User: What surface does this minibinder cover on its target, the SprT-like domain-containing protein from Clostridiaceae?

Target: MGGSMHKIWNLNEVERVLTETGERAGLSTKGIPVSISDRMEKTMGSFVFKEKDGKVKAHEFRFSARLLSGEFDEEVVRNVIIHEYAHFYANVTTGRNNGHNAVFKNVCRSLGIPDDTLFTAPGTRVIRKKGYKLVCSTCGETVAVRRHRDAAVDIVKYKISGCCEAKIKAMMGYF

Starting binder: VSFTFEGYTVEFDGDDVYLYDEDGNEYSVEPFRLLDAPSEYYLYRFKDDNDNLVAELEVEAETGEFELYLD

Predicted starting complex, target first:
Amino acid sequence: MGGSMHKIWNLNEVERVLTETGERAGLSTKGIPVSISDRMEKTMGSFVFKEKDGKVKAHEFRFSARLLSGEFDEEVVRNVIIHEYAHFYANVTTGRNNGHNAVFKNVCRSLGIPDDTLFTAPGTRVIRKKGYKLVCSTCGETVAVRRHRDAAVDIVKYKISGCCEAKIKAMMGYF
Amino acid sequence: VSFTFEGYTVEFDGDDVYLYDEDGNEYSVEPFRLLDAPSEYYLYRFKDDNDNLVAELEVEAETGEFELYLD
């Protein structure tokens, strides 16, 4: 019961991992904000930056409150934090966005973490998915439902409603 | 093209992104890049005239799918 819950992490502990990783890799994260977000349900961590004139300016590390809640074993949490550090290292040292390319993957390997999608959490069982209701601009009747942006855009651009022969608008939602 | 969500409209016009409300108030935008596993996003932070965050828009680079987070 109590023994099934893992470590609960606070901001200082997350920052300590970033600091220690920076010392190990030779690039400090000092001065880069770290935030914890309640809104990150499927994304556990992220690295935010700007890219300009062959330079990368690190802006922020973000981590989900869920990641830090005690749901995940300590090694999993540590690997997610170091994964975001690897993005920081790869992009700052090269002055360009590396995404998940070979430069990034080499950094992950040098830091001793997996170089693939780091983590698949058991999802929140969300039975409502993001989608687009295509509605008549005159009467509001739903004339189609699409799950992908491109499919919704095609309808908005090229179709009219059967009910009013009017333009179609896209309403994003979860359903 | 435009999408409406909870009283806000996000508009995509080429590389430009706009956010406005039901009253037509338009918010200033600051673009960023955002990486997470497994995806890359463009992040847009929208602010009012007092520099208060109103919303964040995350647009997946490969697909153009997006999430709008209201403050």

Reply: It spans two patches. One includes the target strand around F47–F49 and nearby H87 and H100. The other includes target K130, Y132, R149 and the A170–Y174 strand. All structures and binding effects here are computed, not measured.

User: Binder E67 lies against target K130 and hydrogen-bonds to Y174. What does the mutation E67Q do?

Reply: Computed binding goes down, and no reliable pose emerges. Glutamine keeps the length but drops the charge, so an acid probably matters beside that lysine.

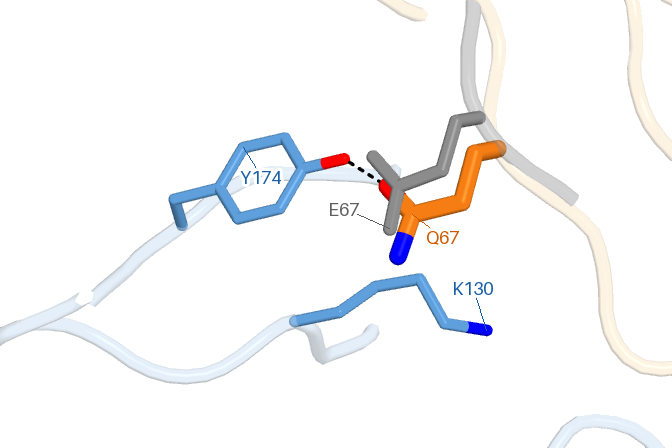
E67Q near target K130 and Y174, with the old side chain gray, the new one orange and target residues blue. In every panel, a dashed line is a polar contact in that particular model; the text counts only contacts that most of the models share.

User: What about L35P with E65D? L35 pairs backbones with target F47 and touches F49, H87 and G99. E65 engages target K130, Y132, H148 and R149.

Reply: The pair is predicted to weaken binding greatly, leaving the pose uncertain. Proline lacks a backbone NH and could disrupt strand pairing, though this variant cannot separate the mutations.

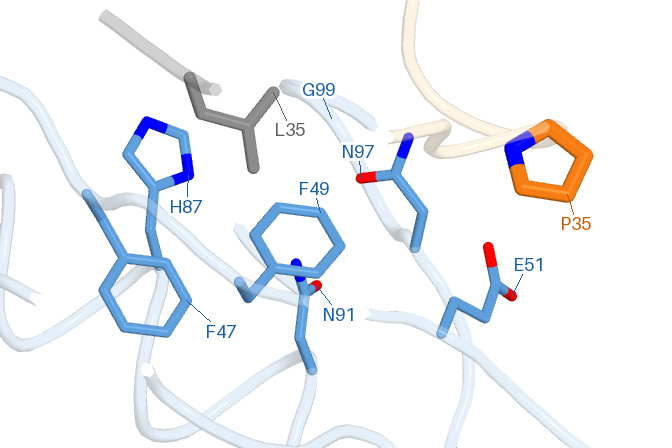
L35P overlaid on the earlier pose, near target F47, F49 and H87.

User: And E65D alone, shortening that same acid?

Reply: Computed binding hardly moves. Aspartate keeps the salt bridge to target K130 and the hydrogen bond to Y132 while losing H148 and R149. That points to proline as the previous variant's problem.

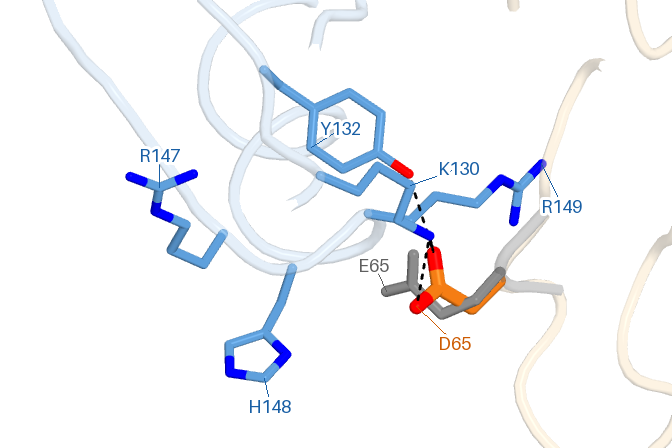
E65D near target K130, Y132, H148 and R149.

User: Binder F5 rests on target M172 and Y174. How does F5Y fare?

Reply: It is expected to enhance affinity and joins the parent sequence. Tyrosine keeps both contacts and adds target G173, plausibly covering that strand more fully.

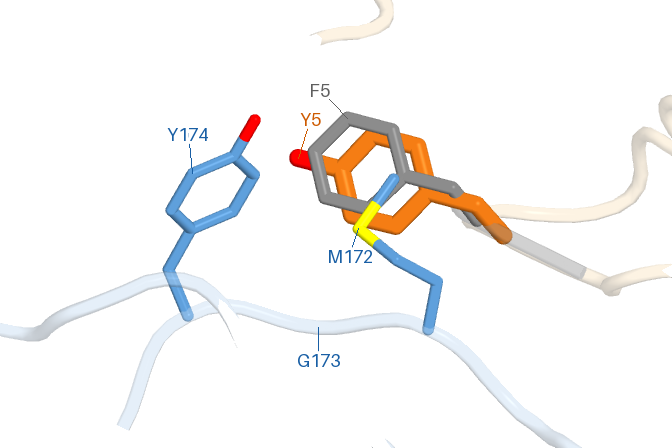
F5Y beside target M172, G173 and Y174.

User: Take E56D, E65D and F66L together. E56 forms salt bridges with target R39 and R62, E65 with K130, and F66 sits against Y132 and M172.

Reply: This variant badly underperforms in silico and has no dependable pose. Since E65D alone is tolerated, the shorter reach at 56 or the lost ring at 66 is the likelier cause.

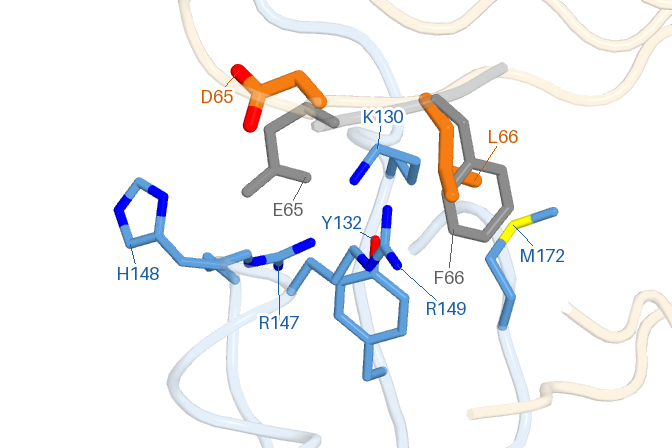
E65D and F66L overlaid on the earlier pose, near target K130, Y132 and M172.

User: What about S2M, F3Q and D71W? S2 grazes target A170, F3 nestles against Y132, R149 and A170, and D71 pairs with target R39.

Reply: Computed binding falls sharply, and the placement becomes unreliable. Losing the aromatic packing or the salt bridge could explain it, but no mutation is isolated.

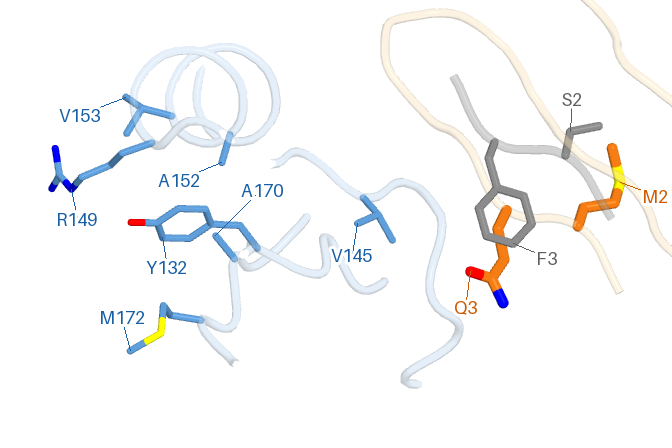
F3Q and S2M near target Y132, R149 and A170.

User: Binder loop residue P38 only brushes target H100. What follows from P38D?

Reply: It is predicted to strengthen binding, so the parent sequence takes it. Aspartate contacts target T117, and binder D36 gains a backbone hydrogen bond to H87. Removing proline may let the loop settle better.

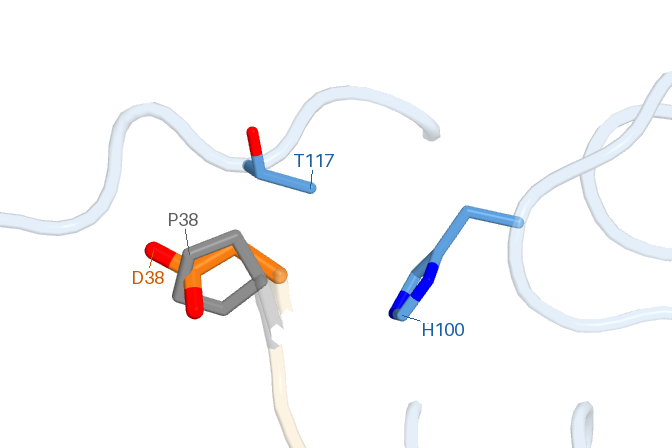
P38D near target H100 and T117.

User: Binder G64 makes a backbone hydrogen bond to target R149. And G64N?

Reply: Computed binding goes up, and the mutation is kept. Asparagine preserves that bond and lays a side chain against R149, which may outweigh polar contacts lost with target R39 and R62.

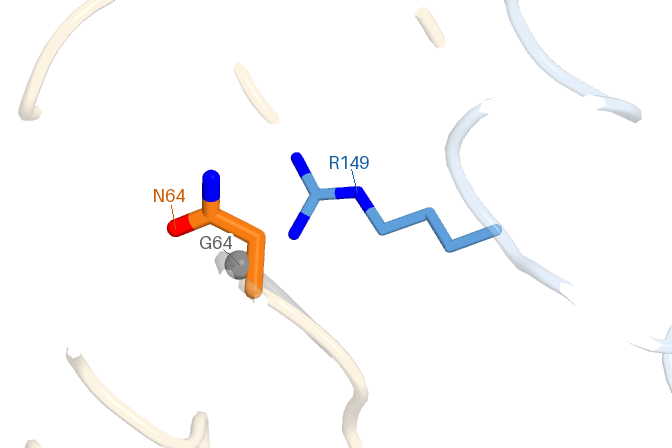
G64N beside target R149.

User: L34, on the binder's pairing strand, touches target S46 and V48. Does L34M matter?

Reply: Expected affinity is about unchanged, and the parent sequence stays. Methionine touches the same residues, suggesting either hydrophobic side chain fits.

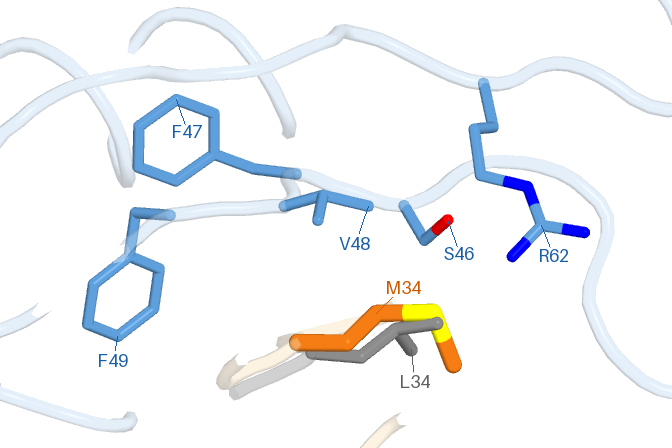
L34M near target S46 and V48.

User: Binder F12 leans on target R149. What happens with F12D?

Reply: It is expected to hurt binding. The pose shifts, aspartate just grazes target Y174, and binder V1 and F3 lose contacts. An acid might seem suited to arginine, but the ring probably supports this whole patch.

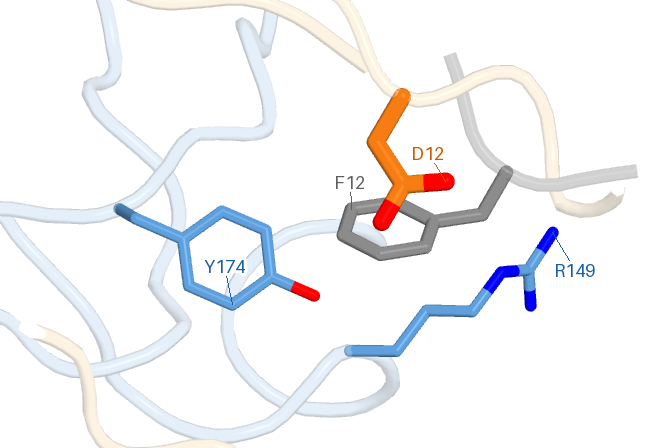
F12D with target R149 and Y174.

User: How about R45M with E65D? Binder R45 sits near the like-charged target R62, while E65 engages K130, Y132, H148 and R149.

Reply: The pair outperforms the parent sequence in silico, and both carry forward. M45 lightly touches target H59, E60 and R62, while D65 hydrogen-bonds to H148 and the R149 backbone. E65D was neutral earlier, so relief of charge repulsion is the likelier explanation.

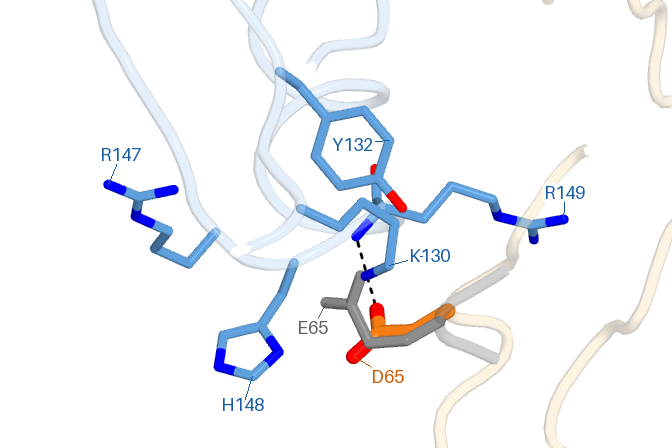
E65D with target K130, Y132, H148 and R149.

User: Binder F66 lies against target Y132, R149 and M172. What does F66K do?

Reply: Predicted binding weakens drastically, with no trustworthy pose. Lysine removes the ring and brings positive charge near target R149 and K130, both probably unfavorable.

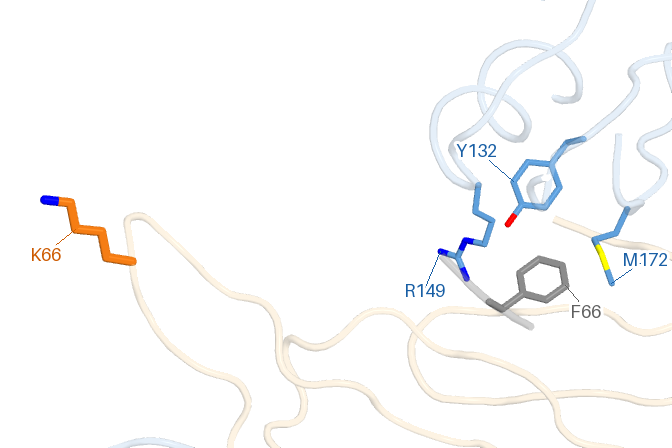
F66K overlaid on the earlier pose, near target Y132, R149 and M172.

User: Consider T4E, L34M and S39R. T4 pairs backbones with target A170 and M172, L34 touches S46 and V48, and S39 skims H100.

Reply: Computed binding holds roughly level, so none is adopted. E4 keeps the pairing, touches target M171 and forms a salt bridge with K169. M34 keeps the same partners, and the new arginine only skims target K42, T43 and H100. The added salt bridge brings no evident net gain.

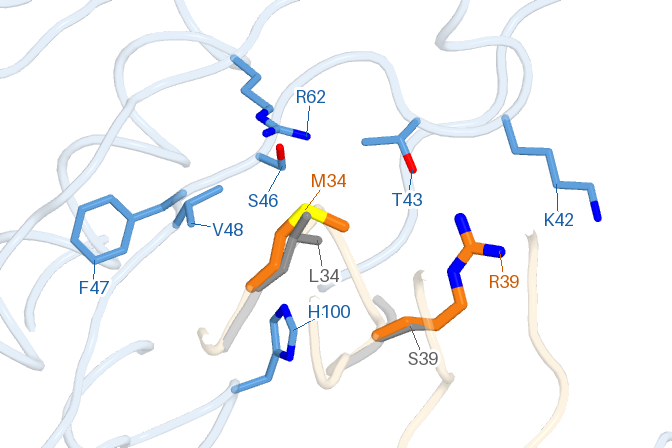
L34M and S39R near target T43, S46, V48 and H100.

User: And R33I, L34M and E67D? R33 pairs backbones with target F49 and forms a salt bridge with E51. L34 touches target S46 and V48, and E67 meets K130 and Y174.

Reply: Together they are expected to help, and all enter the parent sequence. I33 loses the salt bridge but still pairs with and rests on F49, and M34 keeps its contacts. D67 retains the Y174 hydrogen bond and gains a salt bridge to K130. Isoleucine's preference for strands or that new bridge may contribute, but neither is isolated.

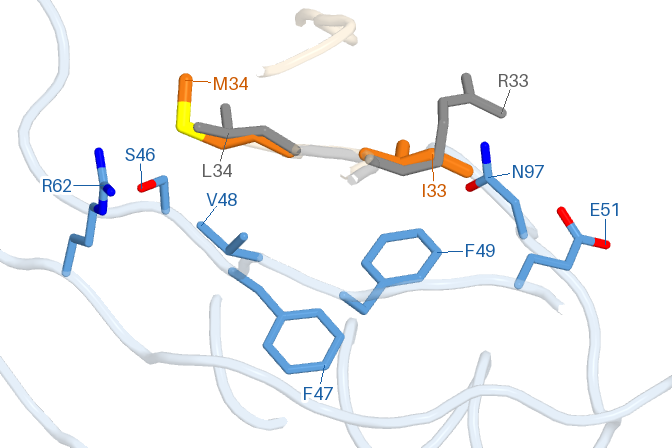
R33I and L34M near target V48, F49 and E51.

User: Binder D65 hydrogen-bonds to target H148 and the R149 backbone. What about D65Y?

Reply: It is expected to reduce affinity. Tyrosine rests on target R147 and loses both bonds. This basic patch seems to prefer an acid of either length.

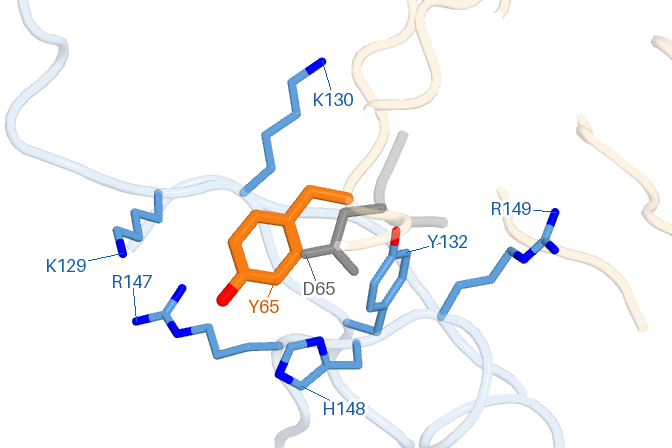
D65Y near target R147, H148 and R149.

User: In the binder's loop, A37 makes a backbone hydrogen bond to target H100, which D38 grazes. What do A37Q and D38E change?

Reply: Predicted binding is much the same, and neither is kept. Q37 retains the bond and reaches target V80 and H83, while E38 brushes H100, T117, F119 and T120. The extra contacts do not explain the flat result.

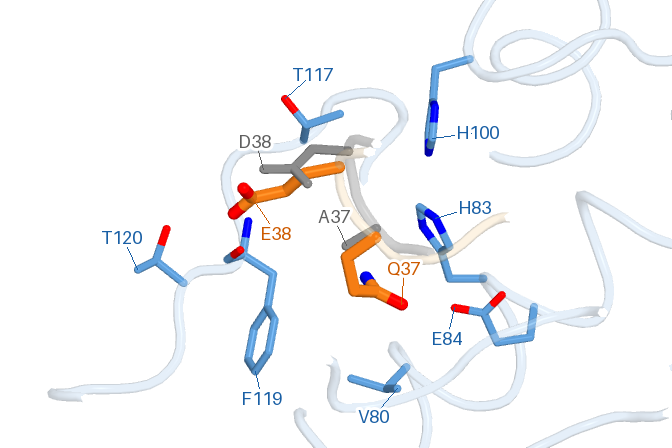
A37Q and D38E near target V80, H83, H100 and T117.

User: What about Y5A with E40K? Y5 covers target M172, G173 and Y174, and E40 hydrogen-bonds to target N97.

Reply: Computed binding drops steeply. A5 makes no lasting target contact, K40 hardly reaches N97, and binder V1 and F3 lose some packing. Removing the ring is a plausible cause, though E40K may share the blame.

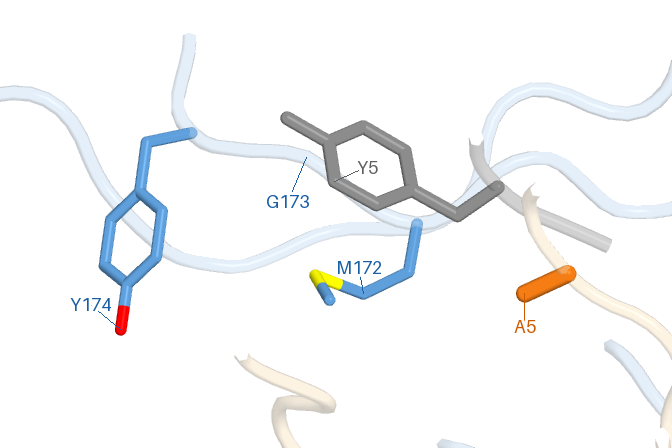
Y5A near target M172, G173 and Y174.

User: Which design comes out best overall?

Reply: The one carrying F5Y, R33I, L34M, P38D, R45M, G64N, E65D and E67D. It far outperforms the start in silico, with a confidently predicted interface.

Final binder: VSFTYEGYTVEFDGDDVYLYDEDGNEYSVEPFIMLDADSEYYLYMFKDDNDNLVAELEVEAETNDFDLYLD

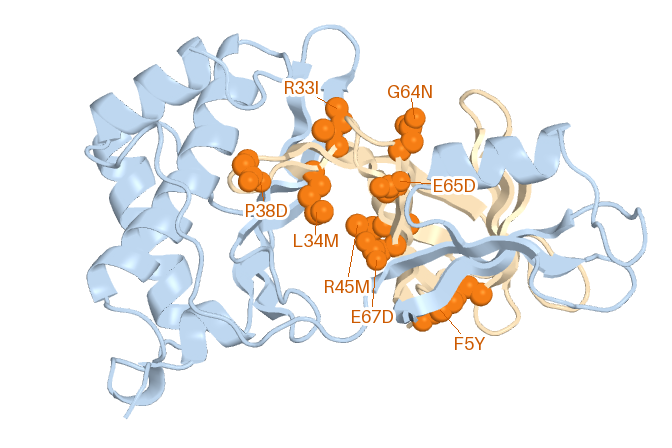
The final complex, with the target pale blue, the binder pale orange and side chains that differ from the start as orange spheres.

User: So what does this target want from a binder?

Reply: The predictions favor two paired strands: binder positions 33 and 35 against target F49 and F47, and position 4 against target A170 and M172. Hydrophobic side chains at binder 32–35 suit the first patch. On the second, aromatics at binder 3, 5, 12 and 66 cover target Y132, R149, M172 and Y174, with the most direct evidence for 5, 12 and 66.

They also favor acids at binder 65 and 67 near target H148 and K130, asparagine at 64, aspartate over proline at 38, and probably an uncharged residue at 45 beside target R62. They argue against proline at binder 35, losing the acid at 65 or 67, and trading the aromatic rings for small or charged side chains.